Researcher: An arginine sits on a loop at the site in question, on a DUF3088 domain-containing protein from Gammaproteobacteria. The binder is a 73-residue minibinder.

The target sequence is MNTILFLLKRDFTDEEQGKGKFFCPFCLKVEGLMAMFPEIRHAIEVRYVDFDKPRANLADFVGSDNQSCPHLIFPDGDDQWSGKYSLKSEMGIVHIDRTSYILNYFIDRFDLPSAH

The starting binder is NKREELRLLGLDYEDRMDFLGYAIRRAVRRIMLALGVDPAKVEENAQLIQALQAQQKEVTAEVEAAVQAVLNQ

Modelled complex:
């Protein structure tokens, strides 16, 4: 099964932060890397979730206590690049829940230039 | 591989500090809105900044609660 990247939808609402739409700046970093290096998006499955919890598709892999986005899911376990970044969820699913770890995983896997 | 472990610790620290900074900014924005203060005008209104500073006791409790909520994203 493909590696799955969960991102917040680009124009979510959050009533506690006022009227209007918002974007997640951490998801923006991952979107930006994928825009600069399109081979990333071609090799993974991207799923968008709403801001409000429960984020059911994500929670099914990692439980309700860690539904942060961006989030990278490895349904078939670690690949050759993921092990130094990944954790196992309570359901035994391999995942990466830190934005910089996700970015560096992509840099390693796709042999991208180093972040300055 | 001690170099790689140090690199990963640095990345984890940066992520945690970035997320905490983001959580604090959102908590402050939430409190400003609750007080009827327009967050966009705070940079242009030193008197509103002084009013926010004078309420620092209340902000501590509300920031902690809101930070906890954001850290669960």
């Amino acid at each position: 099964m493909n590696t799955i990247l969960f991102l917040l939808k680009r124009d979510f609402t959050d009533e506690e932060q006022g009227k209007g739409k918002f974007f997640c700046p951490f998801c923006l970093k991952v979107e930006g890397l994928m825009a600069m290096f399109p081979e990333i998006r071609h090799a993974i499955e991207v799923r968008y979730v709403d801001f409000d919890k429960p984020r059911a598709n994500l929670a099914d892999f990692v439980g309700s206590d860690n539904q942060s986005c961006p989030h990278l899911i490895f349904p078939d376990g670690d690949d050759q690049w993921s092990g130094k970044y990944s954790l196992k969820s309570e359901m035994g699913i391999v995942h990466i829940d830190r934005t910089s770890y996700i970015l560096n995983y992509f840099i390693d896997r796709f042999d991208l230039p180093s972040a300055h | 591989n001690k170099r790689e472990e140090l690199r990963l610790l640095g990345l984890d620290y940066e992520d945690r500090m970035d997320f905490l900074g983001y959580a604090i900014r959102r908590a402050v924005r939430r409190i400003m809105l609750a007080l009827g203060v327009d967050p966009a005008k705070v940079e242009e209104n030193a008197q509103l900044i002084q009013a926010l500073q004078a309420q620092q006791k209340e902000v501590t409790a509300e920031v902690e609660a809101a930070v906890q909520a954001v850290l669960n994203q």

Modeller: Every structure and outcome here is computed, with no laboratory measurement behind it. The starting binder has no reliably predicted position on the target. Each step alters the best design so far, called the parent.

Researcher: Were the binder to carry Arg26Phe, in its first helix, how would it fare against the parent?

Modeller: Likely worse. The change swaps a flexible, positive side chain for an aromatic ring. Neither version settles on the target, so no contact explains the drop.

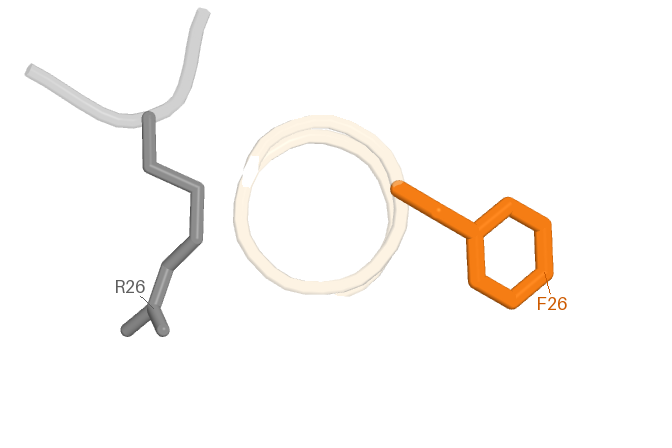
Arg26Phe, with the old binder overlaid on the new pose and no target residue in range; close-ups show the old side chain in gray, the new in orange and target residues in blue. Dashes in these pictures mark polar contacts in a single prediction; the text follows the consensus of the predictions, so the two can differ.

Researcher: Should Leu8Phe, in the same helix, be kept?

Modeller: No; it is predicted to undermine binding. The position stays hydrophobic but becomes bulkier. The placement remains uncertain, so I can't point to a clash.

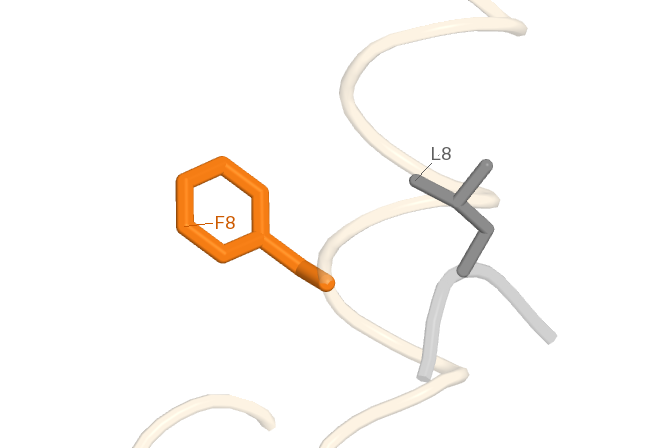
Leu8Phe, with the old binder overlaid on the new pose and no target residue nearby.

Researcher: Does Arg26His damage binding?

Modeller: It does; predicted binding suffers, again without a dependable pose. Histidine and phenylalanine both give up arginine's reach and steady positive charge, which may be what this position needs.

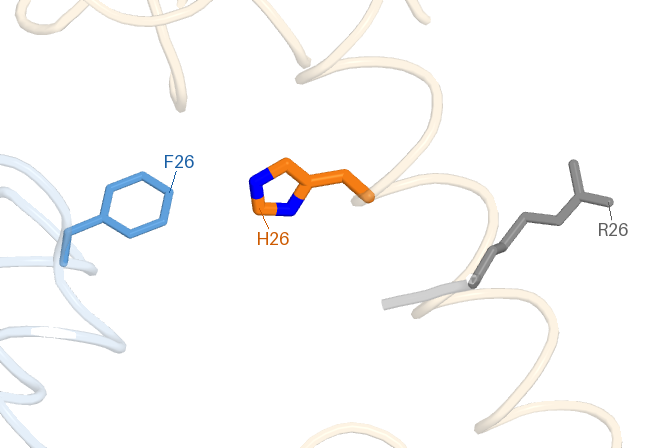
Arg26His near the target's Phe26, with the old binder overlaid on the new pose.

Researcher: Does Leu8Ile weaken or strengthen the association?

Modeller: It is predicted to weaken it, and the binder still finds no definite position. Isoleucine matches leucine in size but branches closer to the backbone and suits helices less well. Taken with phenylalanine, that suggests hydrophobicity alone is not enough here.

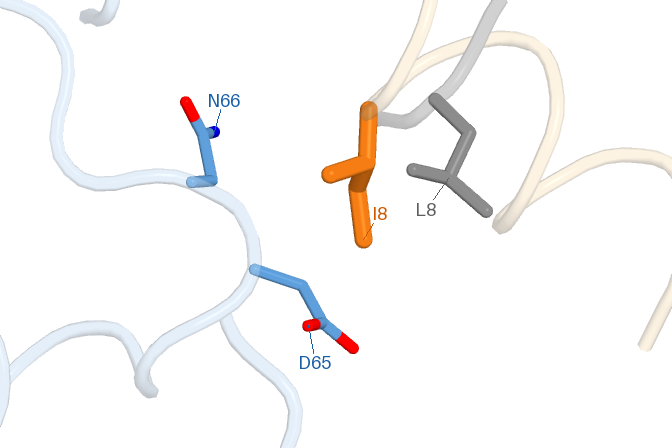
Leu8Ile near the target's Asp65 and Asn66, with the old binder overlaid on the new pose.

Researcher: How would Asp15Glu, also in the first helix, compare with the parent?

Modeller: Likely on par, though this variant does take up a defined pose. Glu15 packs against the target's Arg98 and Thr99, and hydrogen-bonds to the backbone of Thr99 and Ser100 and to the Ser100 side chain. An acidic group suits those donors, but the longer one brings no clear gain, so Asp15 stays.

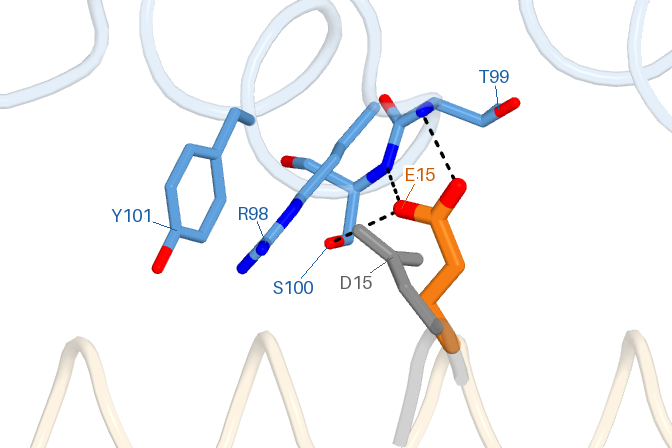
Asp15Glu with the target's Arg98, Thr99, Ser100 and Tyr101.

Researcher: Is Gln73Leu, at the binder's C-terminus, worth adopting?

Modeller: It is optional; predicted binding seems unaffected. This loop residue goes from polar to hydrophobic, and neither version docks convincingly. The parent stays as it is.

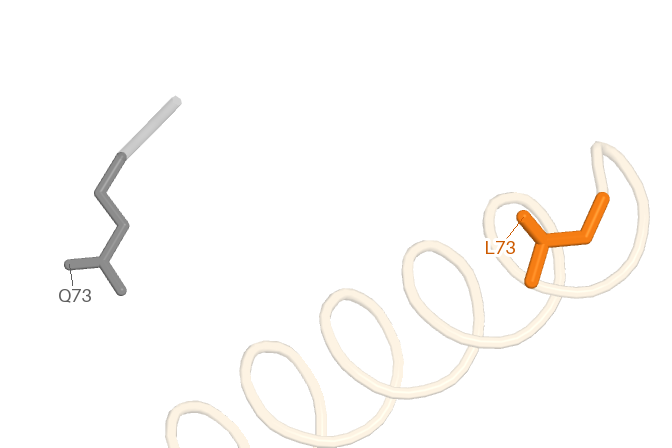
Gln73Leu, with the old binder overlaid on the new pose and no target residue nearby.

Researcher: Does Gln73Arg harm binding?

Modeller: It doesn't; predicted binding improves, and this becomes the parent. The binder now has a defined pose, yet Arg73 makes no lasting contact with the target. Since leucine made no difference, the added charge may help indirectly, but the contacts don't show how.

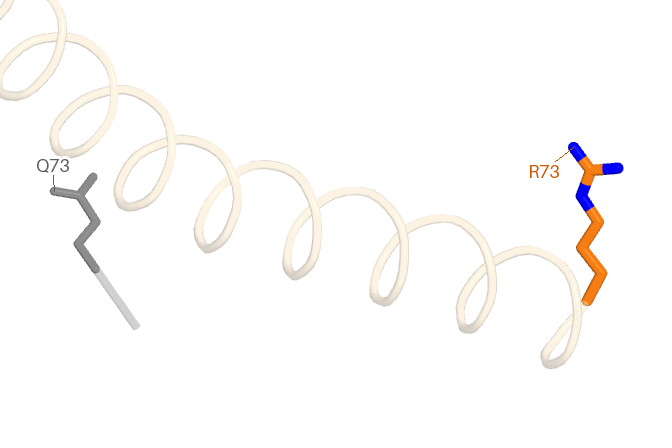
Gln73Arg, with the old binder overlaid on the new pose and no target residue nearby.

Researcher: What does Arg16Asp, in the first helix, do to the association?

Modeller: It greatly weakens it in the prediction. The binder's Arg16 lies near the target's Arg98, so reversing its charge might seem to relieve repulsion. Instead the defined pose is lost. Perhaps aspartate destabilizes the helix or crowds a stretch already rich in acidic residues.

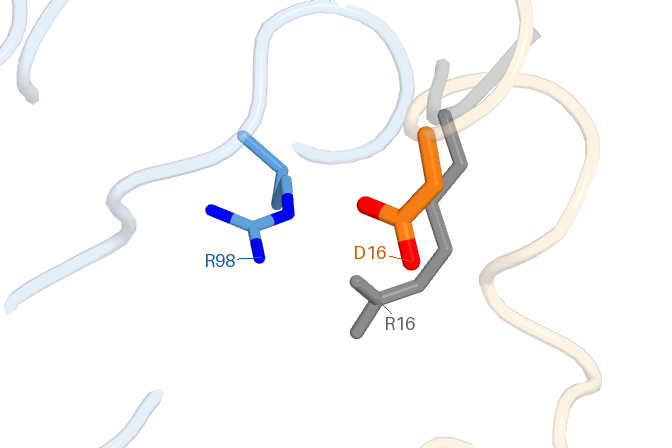
Arg16Asp beside the target's Arg98.

Researcher: How would the binder fare with Arg7Gln, near the start of that helix?

Modeller: Likely worse than the parent. Arg7 hydrogen-bonds to the target's Tyr85 and Asn104, despite lying near the positive Lys84. With the shorter, neutral glutamine, the placement becomes unreliable. Those bonds seem to be worth more than the repulsion costs.

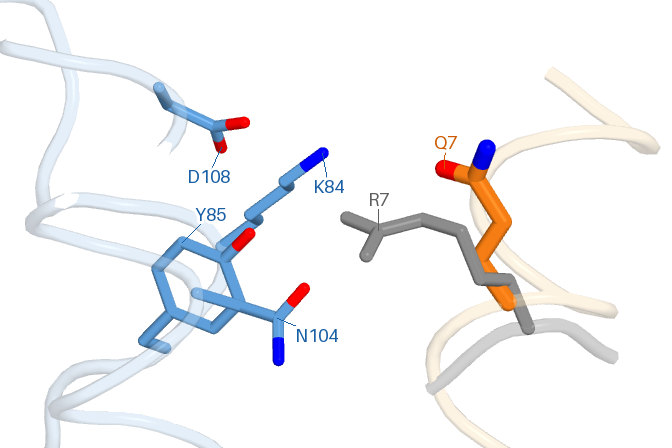
Arg7Gln with the target's Lys84, Tyr85, Asn104 and Asp108.

Researcher: Should Met32Ile, toward the far end of the first helix, go forward?

Modeller: Yes; it gives a large predicted boost, and joins Arg73 in the new parent. Neither methionine nor isoleucine here keeps contact with the target, but the interface shifts. The neighboring Leu33 now packs on the target's Gly18. Meanwhile the binder's Leu8 loses a backbone hydrogen bond with Tyr101, its Leu11 stops packing on Ser100, and its Arg29 loses a bond to the backbone of Gln17. The stiffer, branched side chain may adjust how the helix sits, though these shifts don't account for so large a gain.

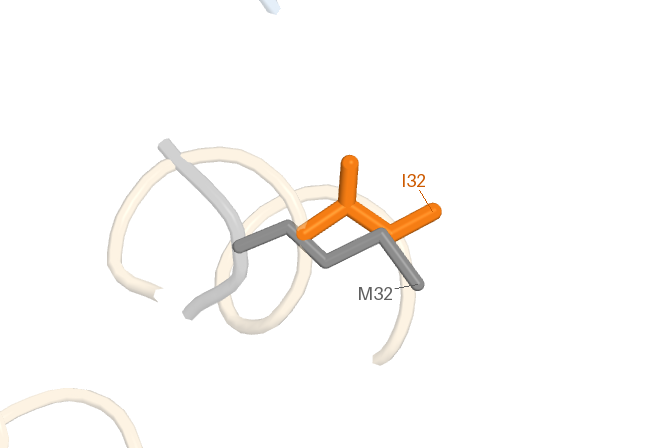
Met32Ile, with no target residue close enough to draw.

Researcher: Does Gln68Glu, in the second helix, damage binding?

Modeller: It doesn't; predicted binding is stable. Neither side chain engages the target, which may be why the extra negative charge is tolerated. It is not carried forward.

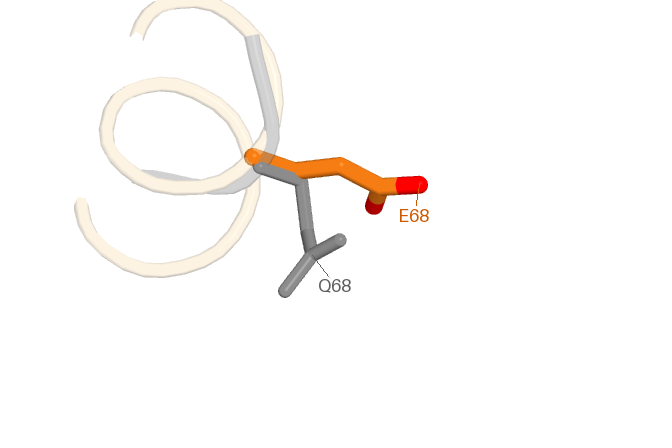
Gln68Glu, with no target residue in range.

Researcher: In the parent that carries Ile32, does Arg7Gln weaken or strengthen the association?

Modeller: It is predicted to weaken it greatly. Arg7 here hydrogen-bonds to the target's Tyr85 and still lies near Lys84, whereas Gln7 only grazes Lys84. The binder's Asp12 also loses its backbone hydrogen bond with the target's Arg98. The binder's Leu8, Leu11 and Arg29 pick up contacts with Tyr101, Ser100 and the Gln17 backbone respectively, but these don't compensate. Both parents give up the Tyr85 bond with this change, so arginine's reach to it probably matters.

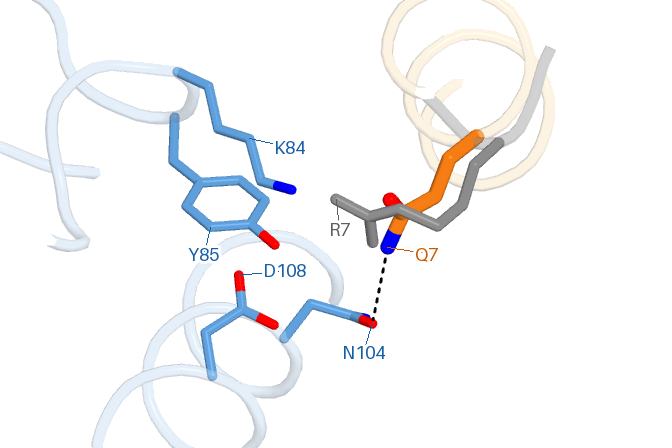
Arg7Gln in the Ile32 parent, with the target's Lys84, Tyr85, Asn104 and Asp108.

Researcher: And how would Arg16Asp fare against this parent?

Modeller: Likely far worse. Arg16 only brushes the target's Arg98, yet with aspartate the binder again has no dependable pose. So slight a contact can't explain the loss, which points toward an effect on the binder's own helix or charge balance.

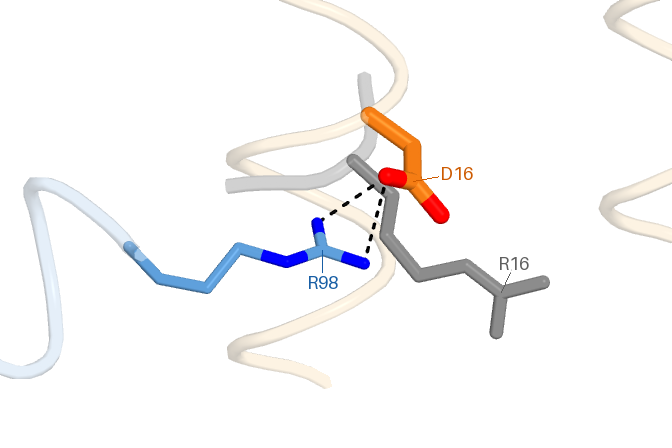
Arg16Asp in the Ile32 parent, beside the target's Arg98.

Researcher: Should Leu8Asp be taken up?

Modeller: No; it severely undermines predicted binding. Leu8 packs against the target's Lys84 and Tyr85, and with aspartate the pose is lost. An acid might pair with the lysine's tip, but it is a poor partner for that residue's hydrocarbon stem or the tyrosine ring. As phenylalanine and isoleucine also fell short in the starting binder, leucine's particular shape seems to count.

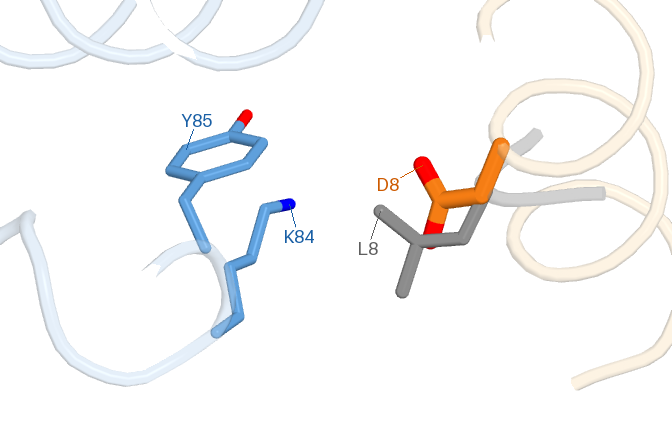
Leu8Asp with the target's Lys84 and Tyr85.

Researcher: Does Leu20Ala, midway along the first helix, hurt binding?

Modeller: It does; predicted binding suffers badly. Leu20 has no steady contact with the target, yet trimming it to a methyl group leaves the binder without a clear position. It may support the binder's own fold, which the interface contacts can't confirm.

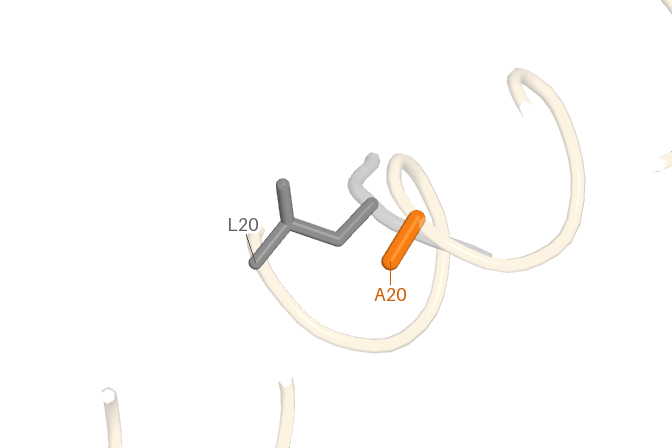
Leu20Ala, with no target residue nearby.

Researcher: Does Val59Ile, in the second helix, weaken or strengthen the association?

Modeller: It does neither in the prediction. It adds one carbon at a position that makes no lasting target contact before or after, and the parent keeps valine.

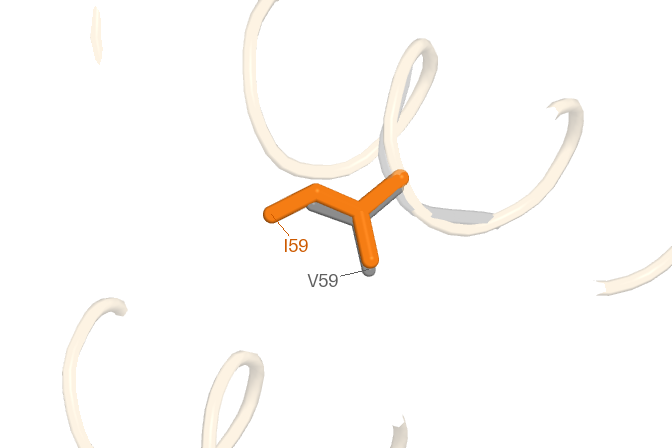
Val59Ile, with no target residue in range.

Researcher: Which design comes out best overall?

Modeller: The one carrying Gln73Arg and Met32Ile. It has a confidently modelled interface and is predicted to bind far better than the start, although neither changed residue holds a contact with the target.

Its sequence is NKREELRLLGLDYEDRMDFLGYAIRRAVRRIILALGVDPAKVEENAQLIQALQAQQKEVTAEVEAAVQAVLNR

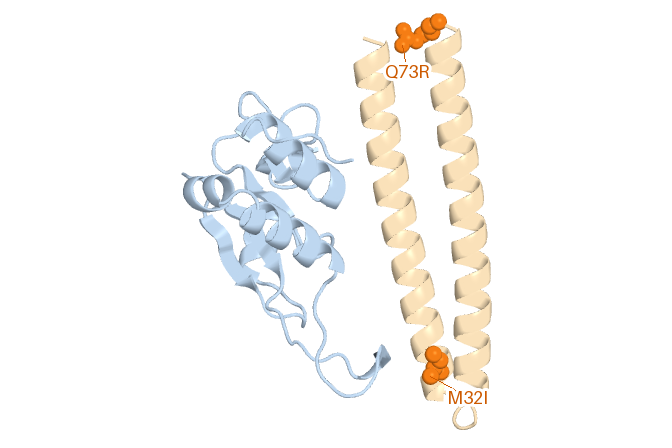
The final complex, with the target in pale blue, the binder in pale orange and the side chains changed by Met32Ile and Gln73Arg as orange spheres.

Researcher: What does this target want from a binder?

Modeller: The predictions favor one long helix whose side chains match a series of patches. At one end, the binder's Glu4 forms a salt bridge with the target's Lys84, Arg7 hydrogen-bonds to Tyr85, and Leu8 packs on both. The binder's Leu11 follows, packing on Tyr101 and Asn104.

In the middle, the target's Arg98 calls for acids. The binder's Asp12 and Asp15 both form salt bridges with it, and Asp15 also hydrogen-bonds to Thr99 and Ser100. Further along, the binder's Asp18 pairs with the target's Lys29, and its aromatic Tyr22 rests on Pro25 and Phe26.

At the other end, long side chains meet the target's stretch from Asp14 to Gly18. The binder's Arg26 forms a salt bridge with Asp14, Arg29 hydrogen-bonds to Gln17, Arg30 packs on Glu16, and Leu33 covers Gln17 and Gly18. Of all these interface positions, only 7, 8, 15 and 26 were varied, so the other roles rest on the modelled structure alone.

The predictions favor keeping arginine at 7 and 26, leucine at 8 and an acid at 15, along with Arg16, Leu20, Ile32 and Arg73, which make little or no target contact. They argue against rings at 26, against shrinking Leu20, and against replacing Arg7 or Arg16 merely because a positive target residue lies close by.